# A nanobody against a glyoxalase-like protein

We start with a nanobody seated against a glyoxalase-like domain-containing protein from Lachnospiraceae.

The target: MYEYEEECLEVFLKKQAQILGRVEFTTKEEADAFLSDCMACVCENLEEVREYLEEAGMDAYGMSDTELLSQSELFALSGGRFLVVEG

The starting nanobody: QVQLVESGGGLVQAGGSLRLSCAASGSTISTNYNGWYRQAPGKQRELVATISPKGKTYYADSVKGRFTISRDNAKNTVYLQMNSLKPEDTAVYYCRHRERIGVYIEYYWGQGTQVTVSS

Computed backbone of the complex, before any changes:
């Protein structure tokens, strides 16, 4: 049983080059282990992402929605949610 | 059950100092993000200061240099030292604790403590 939802694993496997610079993982088992090791988290909406990044020391309140959405740490999920991966 | 109890608010003259405390139970301060927010009448709640698990701090520009966030891990308590207080610092101050539950984030708030700065 994976710690992360199937959608998180599928999105990460498809878009991992965004944070890694290359495709490194090909199985859900590998993706789940990597995301667990990074302590990746799911934010319910963009405002939660903004608060998360602000608390981590980024000037997220100074970013437009467009700038925030362009961050390499963000992976869009269904329902307006985001998987946030810190490398 | 996570509970946050703020204390240390009150009435103080401009230029004075106060220290707010936020004692947490049901969750560990040192392994989570914690912060102080404030809300003045008729305004939206705003971030004042945060401290990360690794001890990295952030301050709103309006309080930088005057306020210091800190923690005592043995007492599971977060502090906000407020110096050189100004009337515009008057607000209800809230402790917020961010706790990771599985892969999601949960937020907990204290009840708030009033800080009133008279000119």
């Amino acid at each position: 049983m994976y710690e992360y939802e199937e959608e998180c694993l599928e999105v990460f496997l498809k878009k991992q080059a965004q944070i890694l610079g290359r495709v490194e993982f090909t199985t859900k088992e590998e993706a789940d282990a990597f995301l667990s090791d990074c302590m990746a988290c799911v934010c319910e909406n963009l405002e939660e992402v903004r608060e998360y990044l602000e608390e981590a020391g980024m000037d997220a309140y100074g970013m437009s929605d467009t700038e925030l959405l362009s961050q390499s740490e963000l992976f869009a999920l269904s329902g307006g949610r985001f998987l946030v991966v810190e490398g | 059950q996570v509970q946050l109890v703020e204390s240390g608010g009150g009435l103080v003259q401009a230029g004075g100092s106060l220290r707010l405390s936020c004692a947490a139970s049901g969750s560990t301060i040192s392994t989570n993000y914690n912060g102080w927010y404030r809300q003045a009448p008729g305004k939206q709640r705003e971030l004042v200061a945060t401290i990360s698990p690794k001890g990295k701090t952030y301050y709103a520009d309006s309080v930088k240099g005057r306020f210091t966030i800190s923690r005592d891990n043995a007492k599971n308590t977060v502090y906000l030292q407020m110096n050189s207080l100004k009337p515009e610092d008057t607000a209800v101050y809230y402790c917020r604790h961010r706790e990771r539950i599985g892969v999601y984030i949960e937020y907990y708030w204290g009840q708030g403590t009033q800080v009133t700065v008279s000119s």

Numbering is sequential along each chain, and every glutamate named belongs to the target. The structures are computed, and each effect on binding comes from calculation rather than experiment.

The nanobody's CDR3 runs along a target strand, with Val103 hydrogen-bonding backbone to backbone with target Val42. Beside it lies an acidic helix, where binder Arg96 and Arg98 form salt bridges and CDR1, CDR2 and the framework also make contact. Each mutant is compared with its parent, the best design so far.

## Threonine 50 to valine, valine 103 to isoleucine, isoleucine 105 to tyrosine, tyrosine 107 to histidine

With these four replacements, predicted binding is stronger. Tyr105 adds contact with target Cys43 and Glu48, and His107 gains a hydrogen bond to Glu48. Ile103 keeps the backbone pairing, while Val50 leaves Glu55 and grazes target Tyr61. Better engagement of Glu48 may help, though the credit cannot be divided. This mutant becomes the parent.

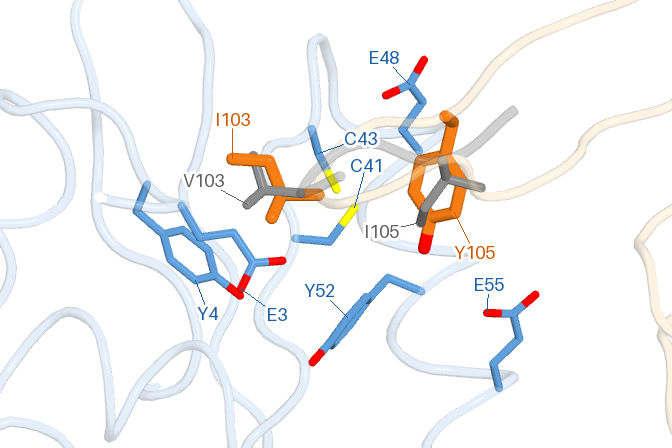
Valine 103 to isoleucine and isoleucine 105 to tyrosine near target Tyr4, Cys41 and Glu48, with old side chains gray, new ones orange and target residues blue. Only one of the repeated predictions is pictured each time, with dashes for its possible hydrogen bonds; a bond that most other predictions lack is treated as absent in the text.

## Tyrosine 33 to leucine, tyrosine 58 to histidine

This pair is predicted to improve binding greatly. In CDR1, Leu33 keeps the tyrosine's contact with Glu51 but gives up Glu55. In CDR2, His58 rests on target Tyr61 as its predecessor did, and binder Val50 now settles there too. Smaller side chains may let the helix sit more comfortably. We carry both forward.

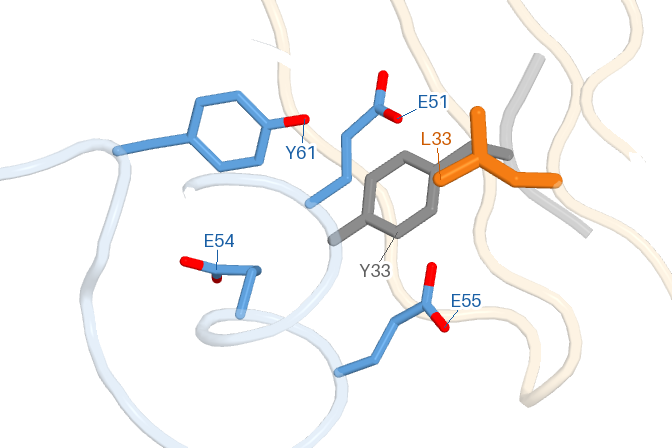
Tyrosine 33 to leucine, with target Glu51, Glu54, Glu55 and Tyr61.

## Isoleucine 29 to valine, histidine 58 to arginine

Predicted binding is much weaker here. Binder position 29 has no steady target contact either way. Arg58 gains a salt bridge to Glu47 but approaches the target's positively charged Arg50, and binder Tyr37 and Arg96 lose their bonds to Glu47. The arginine may be displacing useful partners. The parent stays.

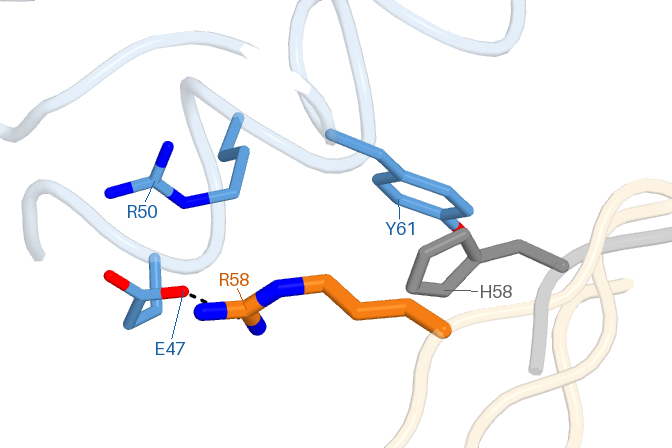
Histidine 58 to arginine, with target Glu47, Arg50 and Tyr61.

## Valine 50 to threonine, threonine 57 to leucine, histidine 58 to tyrosine, tyrosine 105 to proline

Together these are predicted to be very damaging. Thr50 and Tyr58 still meet target Tyr61, and position 57 stays off the interface. Pro105 keeps target Cys41 but loses Glu48, while binder Arg96 and Arg98 lose salt bridges. Proline could strain CDR3, but we cannot single it out.

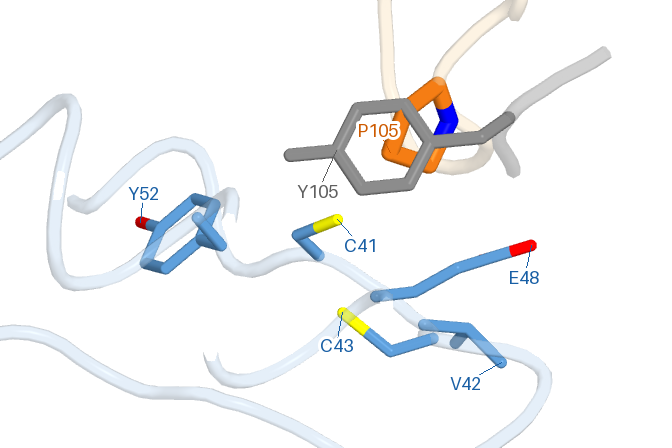
Tyrosine 105 to proline, with target Cys41, Val42, Cys43, Glu48 and Tyr52.

## Serine 52 to asparagine

This CDR2 replacement is predicted to be advantageous. The serine only brushes Glu55, whereas the longer asparagine lies against it, and nearby binder Lys54 gains a hydrogen bond to that glutamate's backbone. The extra reach probably seats the loop more snugly. This is our new parent.

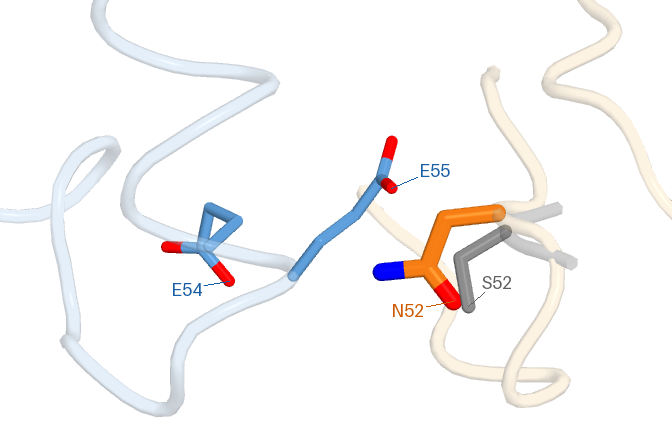
Serine 52 to asparagine, with target Glu54 and Glu55.

## Lysine 54 to aspartate

Reversing this charge is predicted to be tolerated, with essentially no change. The lysine's hydrogen bond to the Glu55 backbone disappears, and aspartate finds no steady partner. That bond apparently contributes little. We keep the parent.

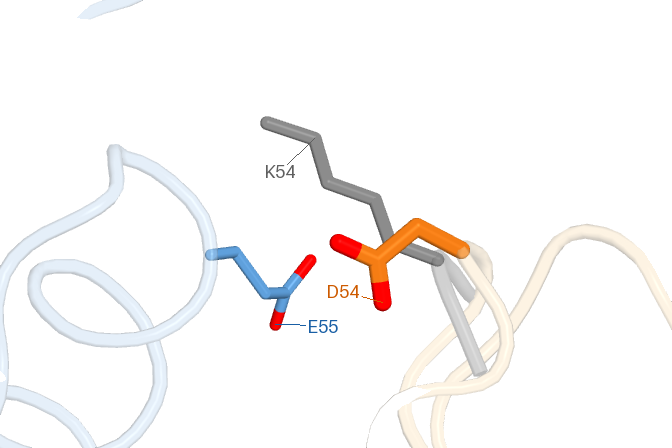
Lysine 54 to aspartate, with target Glu55.

## Asparagine 52 to serine, lysine 54 to tyrosine, histidine 58 to arginine, tyrosine 105 to proline

This combination is predicted to impair binding severely. No reliable pose emerges, so we cannot say what becomes of the parent's contacts with target Glu55, Tyr61, Cys41 and Glu48. The mutant undoes the helpful asparagine and repeats replacements from earlier weakened mutants, leaving several suspects.

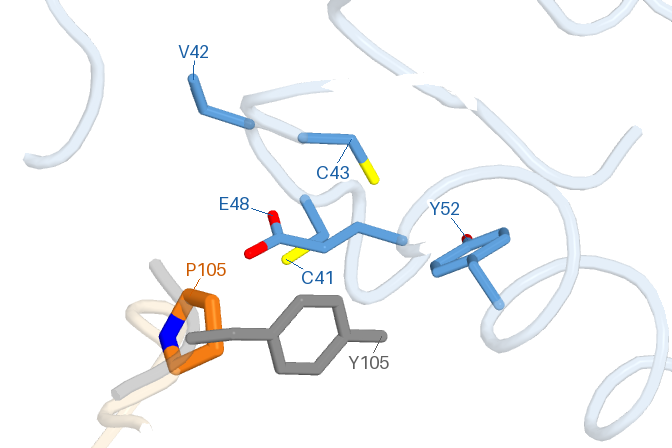
Tyrosine 105 to proline, with the mutant laid onto the parent's pose near target Cys41, Glu48 and Tyr52.

## Arginine 98 to histidine

On its own, this replacement makes predicted binding far weaker. The CDR3 arginine forms salt bridges with both Glu51 and Glu55. Histidine, shorter and mostly uncharged, merely rests against Glu51. Reach and positive charge both seem to matter here.

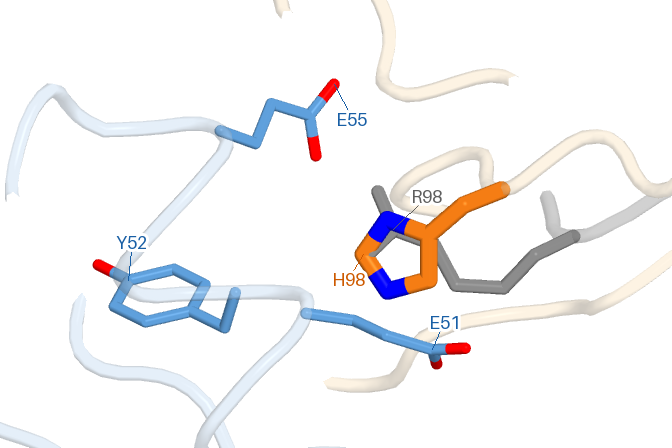
Arginine 98 to histidine, with target Glu51, Tyr52 and Glu55.

## Tyrosine 104 to phenylalanine, tyrosine 105 to histidine

The predicted result is much weaker binding, with no trustworthy pose. In the parent, Tyr104 hydrogen-bonds to Glu5 and lies on target Val42, while Tyr105 covers target Cys41 and Glu48. Phenylalanine lacks the hydroxyl and histidine offers a smaller ring, so either could be responsible.

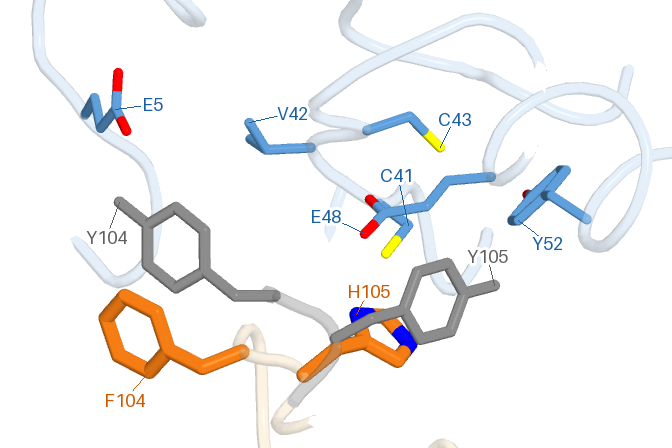
Tyrosine 104 to phenylalanine and tyrosine 105 to histidine, laid onto the parent's pose near target Glu5, Cys41, Val42 and Glu48.

## Histidine 58 to arginine

Tested alone, this replacement is predicted to be highly damaging. Arg58 keeps contact with target Tyr61 and gains salt bridges to Glu47 and Glu51, but again comes close to target Arg50. Binder Tyr37 loses Glu47, and Val50 loses target Tyr61. Repulsion and disturbed neighbors plausibly outweigh the new bridges, even on so acidic a surface.

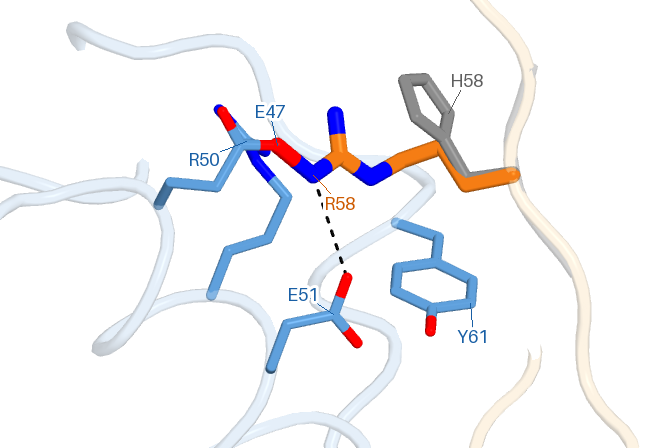
Histidine 58 to arginine, with the parent laid onto the new pose near target Glu47, Arg50, Glu51 and Tyr61.

## Arginine 98 to lysine

Predicted binding is far weaker, although the charge is preserved. Lysine retains the salt bridge to Glu51 but loses Glu55. Arginine's broad guanidinium group can span both glutamates, which lysine's single amino group apparently cannot.

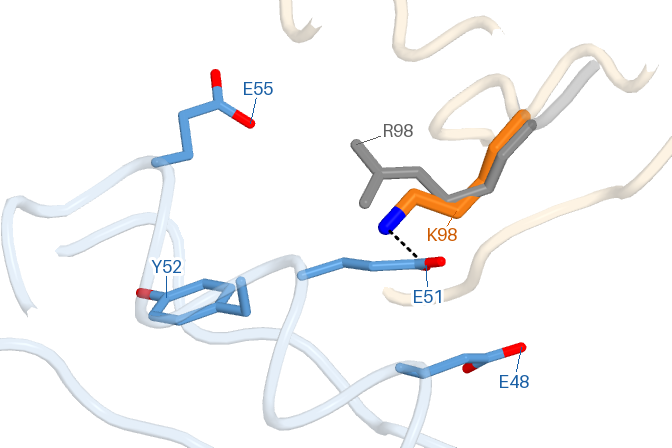
Arginine 98 to lysine, with target Glu48, Glu51, Tyr52 and Glu55.

## Proline 53 to asparagine

This mutant leaves predicted binding about the same. Asparagine sits against Glu55 just as proline does, suggesting that CDR2 does not need the rigid ring here. The parent remains.

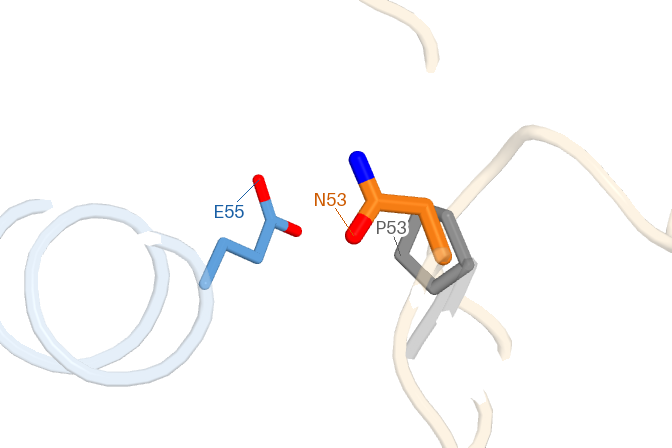
Proline 53 to asparagine, with target Glu55.

## Lysine 54 to histidine, arginine 96 to leucine, arginine 98 to lysine, tyrosine 105 to leucine

These replacements are predicted to impair binding greatly. Leu96 forfeits the salt bridges to Glu47 and Glu51, Lys98 bridges only to Glu55, and His54 loses the backbone bond. Leu105 keeps target Cys41 and Glu48 and adds target Tyr52. Lost charge pairing is a likely cause, but Lys98 is harmful by itself, so the cost of Leu96 remains unknown.

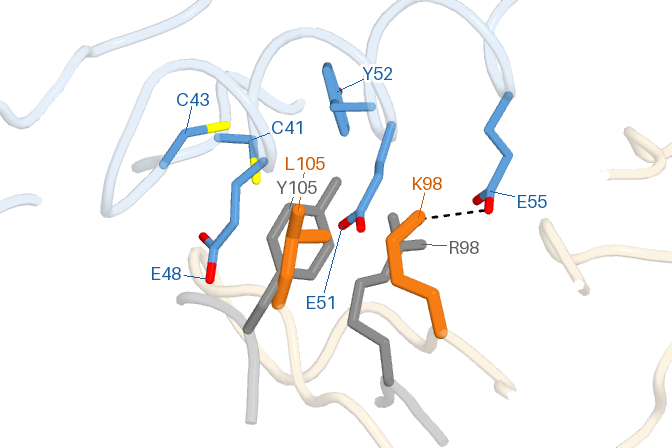
Tyrosine 105 to leucine and arginine 98 to lysine, with target Cys41, Glu48, Glu51, Tyr52 and Glu55.

## Arginine 98 to lysine, arginine 100 to isoleucine

For this pair, predicted binding is much weaker. Arg100 hydrogen-bonds to the backbone of target Met39 and Ala40; isoleucine's side chain cannot, and instead touches target Cys41 and Tyr52. Lys98 again bridges only to Glu55. That lysine could account for the decline, so Ile100's share is uncertain.

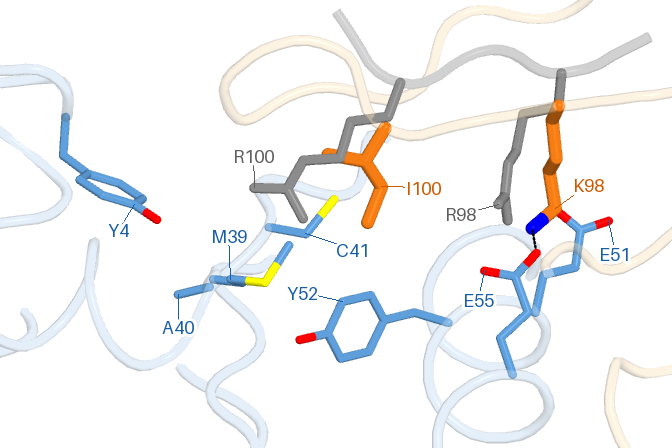
Arginine 100 to isoleucine and arginine 98 to lysine, with target Met39, Ala40, Cys41, Glu51 and Glu55.

## Lysine 54 to serine

Serine is predicted to be tolerated, neither helping nor hurting appreciably. Like aspartate, it loses the bond to the Glu55 backbone and makes no lasting contact, further evidence that this side chain is dispensable. The parent is unchanged.

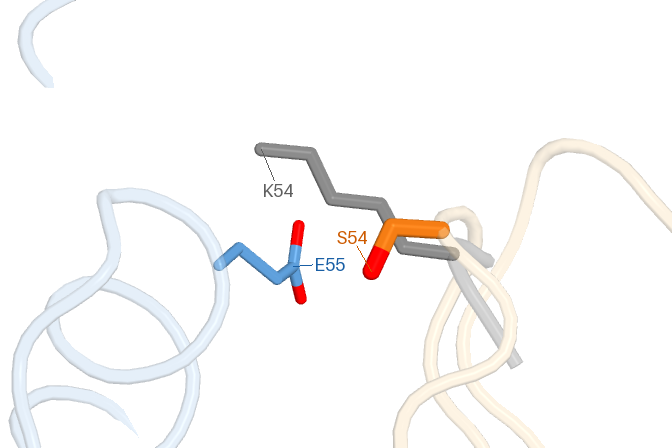
Lysine 54 to serine, with target Glu55.

## Tyrosine 105 to isoleucine

Restoring the starting residue is predicted to be very damaging. Isoleucine keeps target Cys41 but trades Glu48 for target Tyr52, and binder Tyr37 and Asn52 lose their contacts too. Tyrosine's long, flat side chain probably fits better between the target's strand and helix.

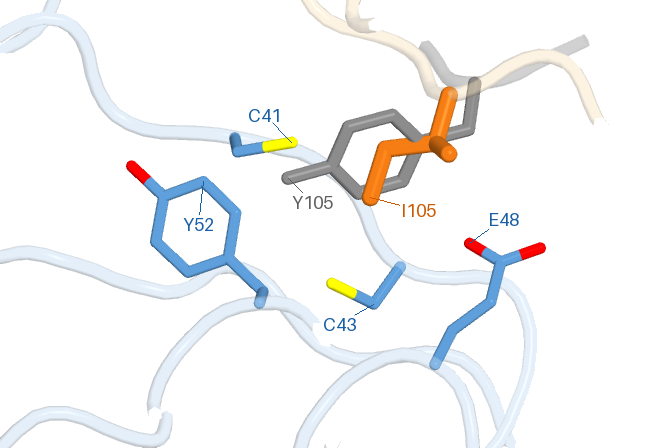
Tyrosine 105 to isoleucine, with target Cys41, Cys43, Glu48 and Tyr52.

## Leucine 33 to tryptophan, isoleucine 103 to valine

Predicted binding becomes far weaker. Trp33 spreads beyond Glu51 to Glu54, Glu55 and target Tyr61, yet binder Asn52 and Lys54 lose hold of Glu55. Val103 keeps its backbone bond to target Val42 but no longer nestles against it. The bulky ring may crowd CDR2, though neither replacement is isolated.

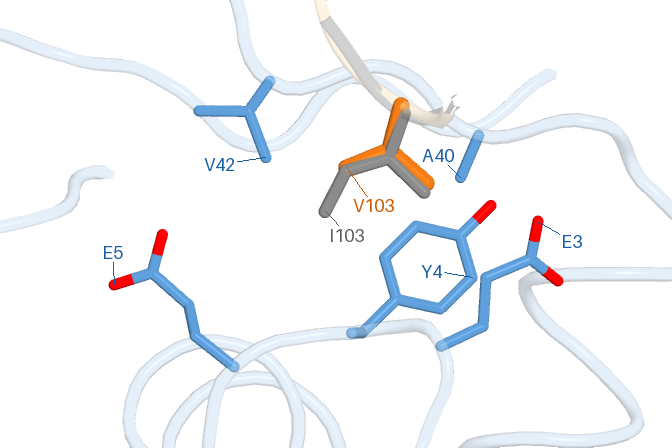
Isoleucine 103 to valine, with target Glu3, Tyr4 and Val42.

## What this target wants

The best design is the parent established by serine 52 to asparagine. It has a confidently modelled interface and far stronger predicted binding than the start.

Its sequence: QVQLVESGGGLVQAGGSLRLSCAASGSTISTNLNGWYRQAPGKQRELVAVINPKGKTHYADSVKGRFTISRDNAKNTVYLQMNSLKPEDTAVYYCRHRERIGIYYEHYWGQGTQVTVSS

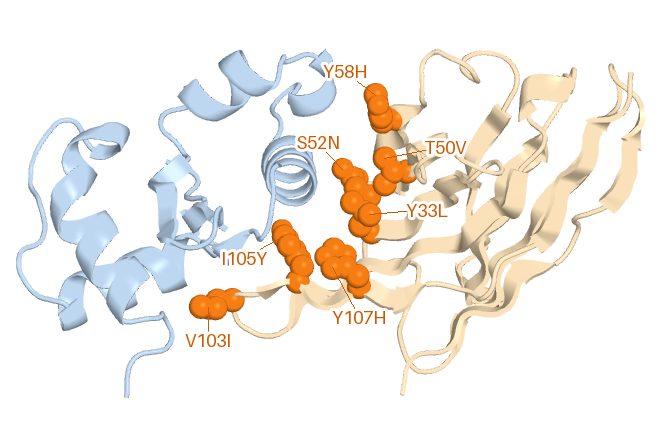
The final complex, target pale blue and binder pale orange, with side chains that differ from the start as orange spheres.

The predictions favor a CDR3 that holds both strand and helix. Single replacements make the clearest case for arginine at binder position 98, spanning Glu51 and Glu55, and tyrosine at 105, against target Cys41 and Glu48. Supporting them, though never tested individually, are Arg96's salt bridges, Arg100's bonds to the target backbone, Ile103's pairing with target Val42, and hydrogen bonds from Tyr104 to Glu5 and His107 to Glu48.

Outside CDR3, the predictions favor asparagine at binder position 52, against Glu55, and the moderately sized combination of Leu33 on Glu51 and His58 on target Tyr61. Binder positions 53 and 54 appear forgiving.

They disfavor arginine at 58, beside the target's Arg50, lysine or histidine at 98, and isoleucine at 105. Proline at 105 and tryptophan at 33 are suspect, but only from combined mutants. On this acidic surface, where a positive charge sits and how far it reaches seem to matter more than simply adding one.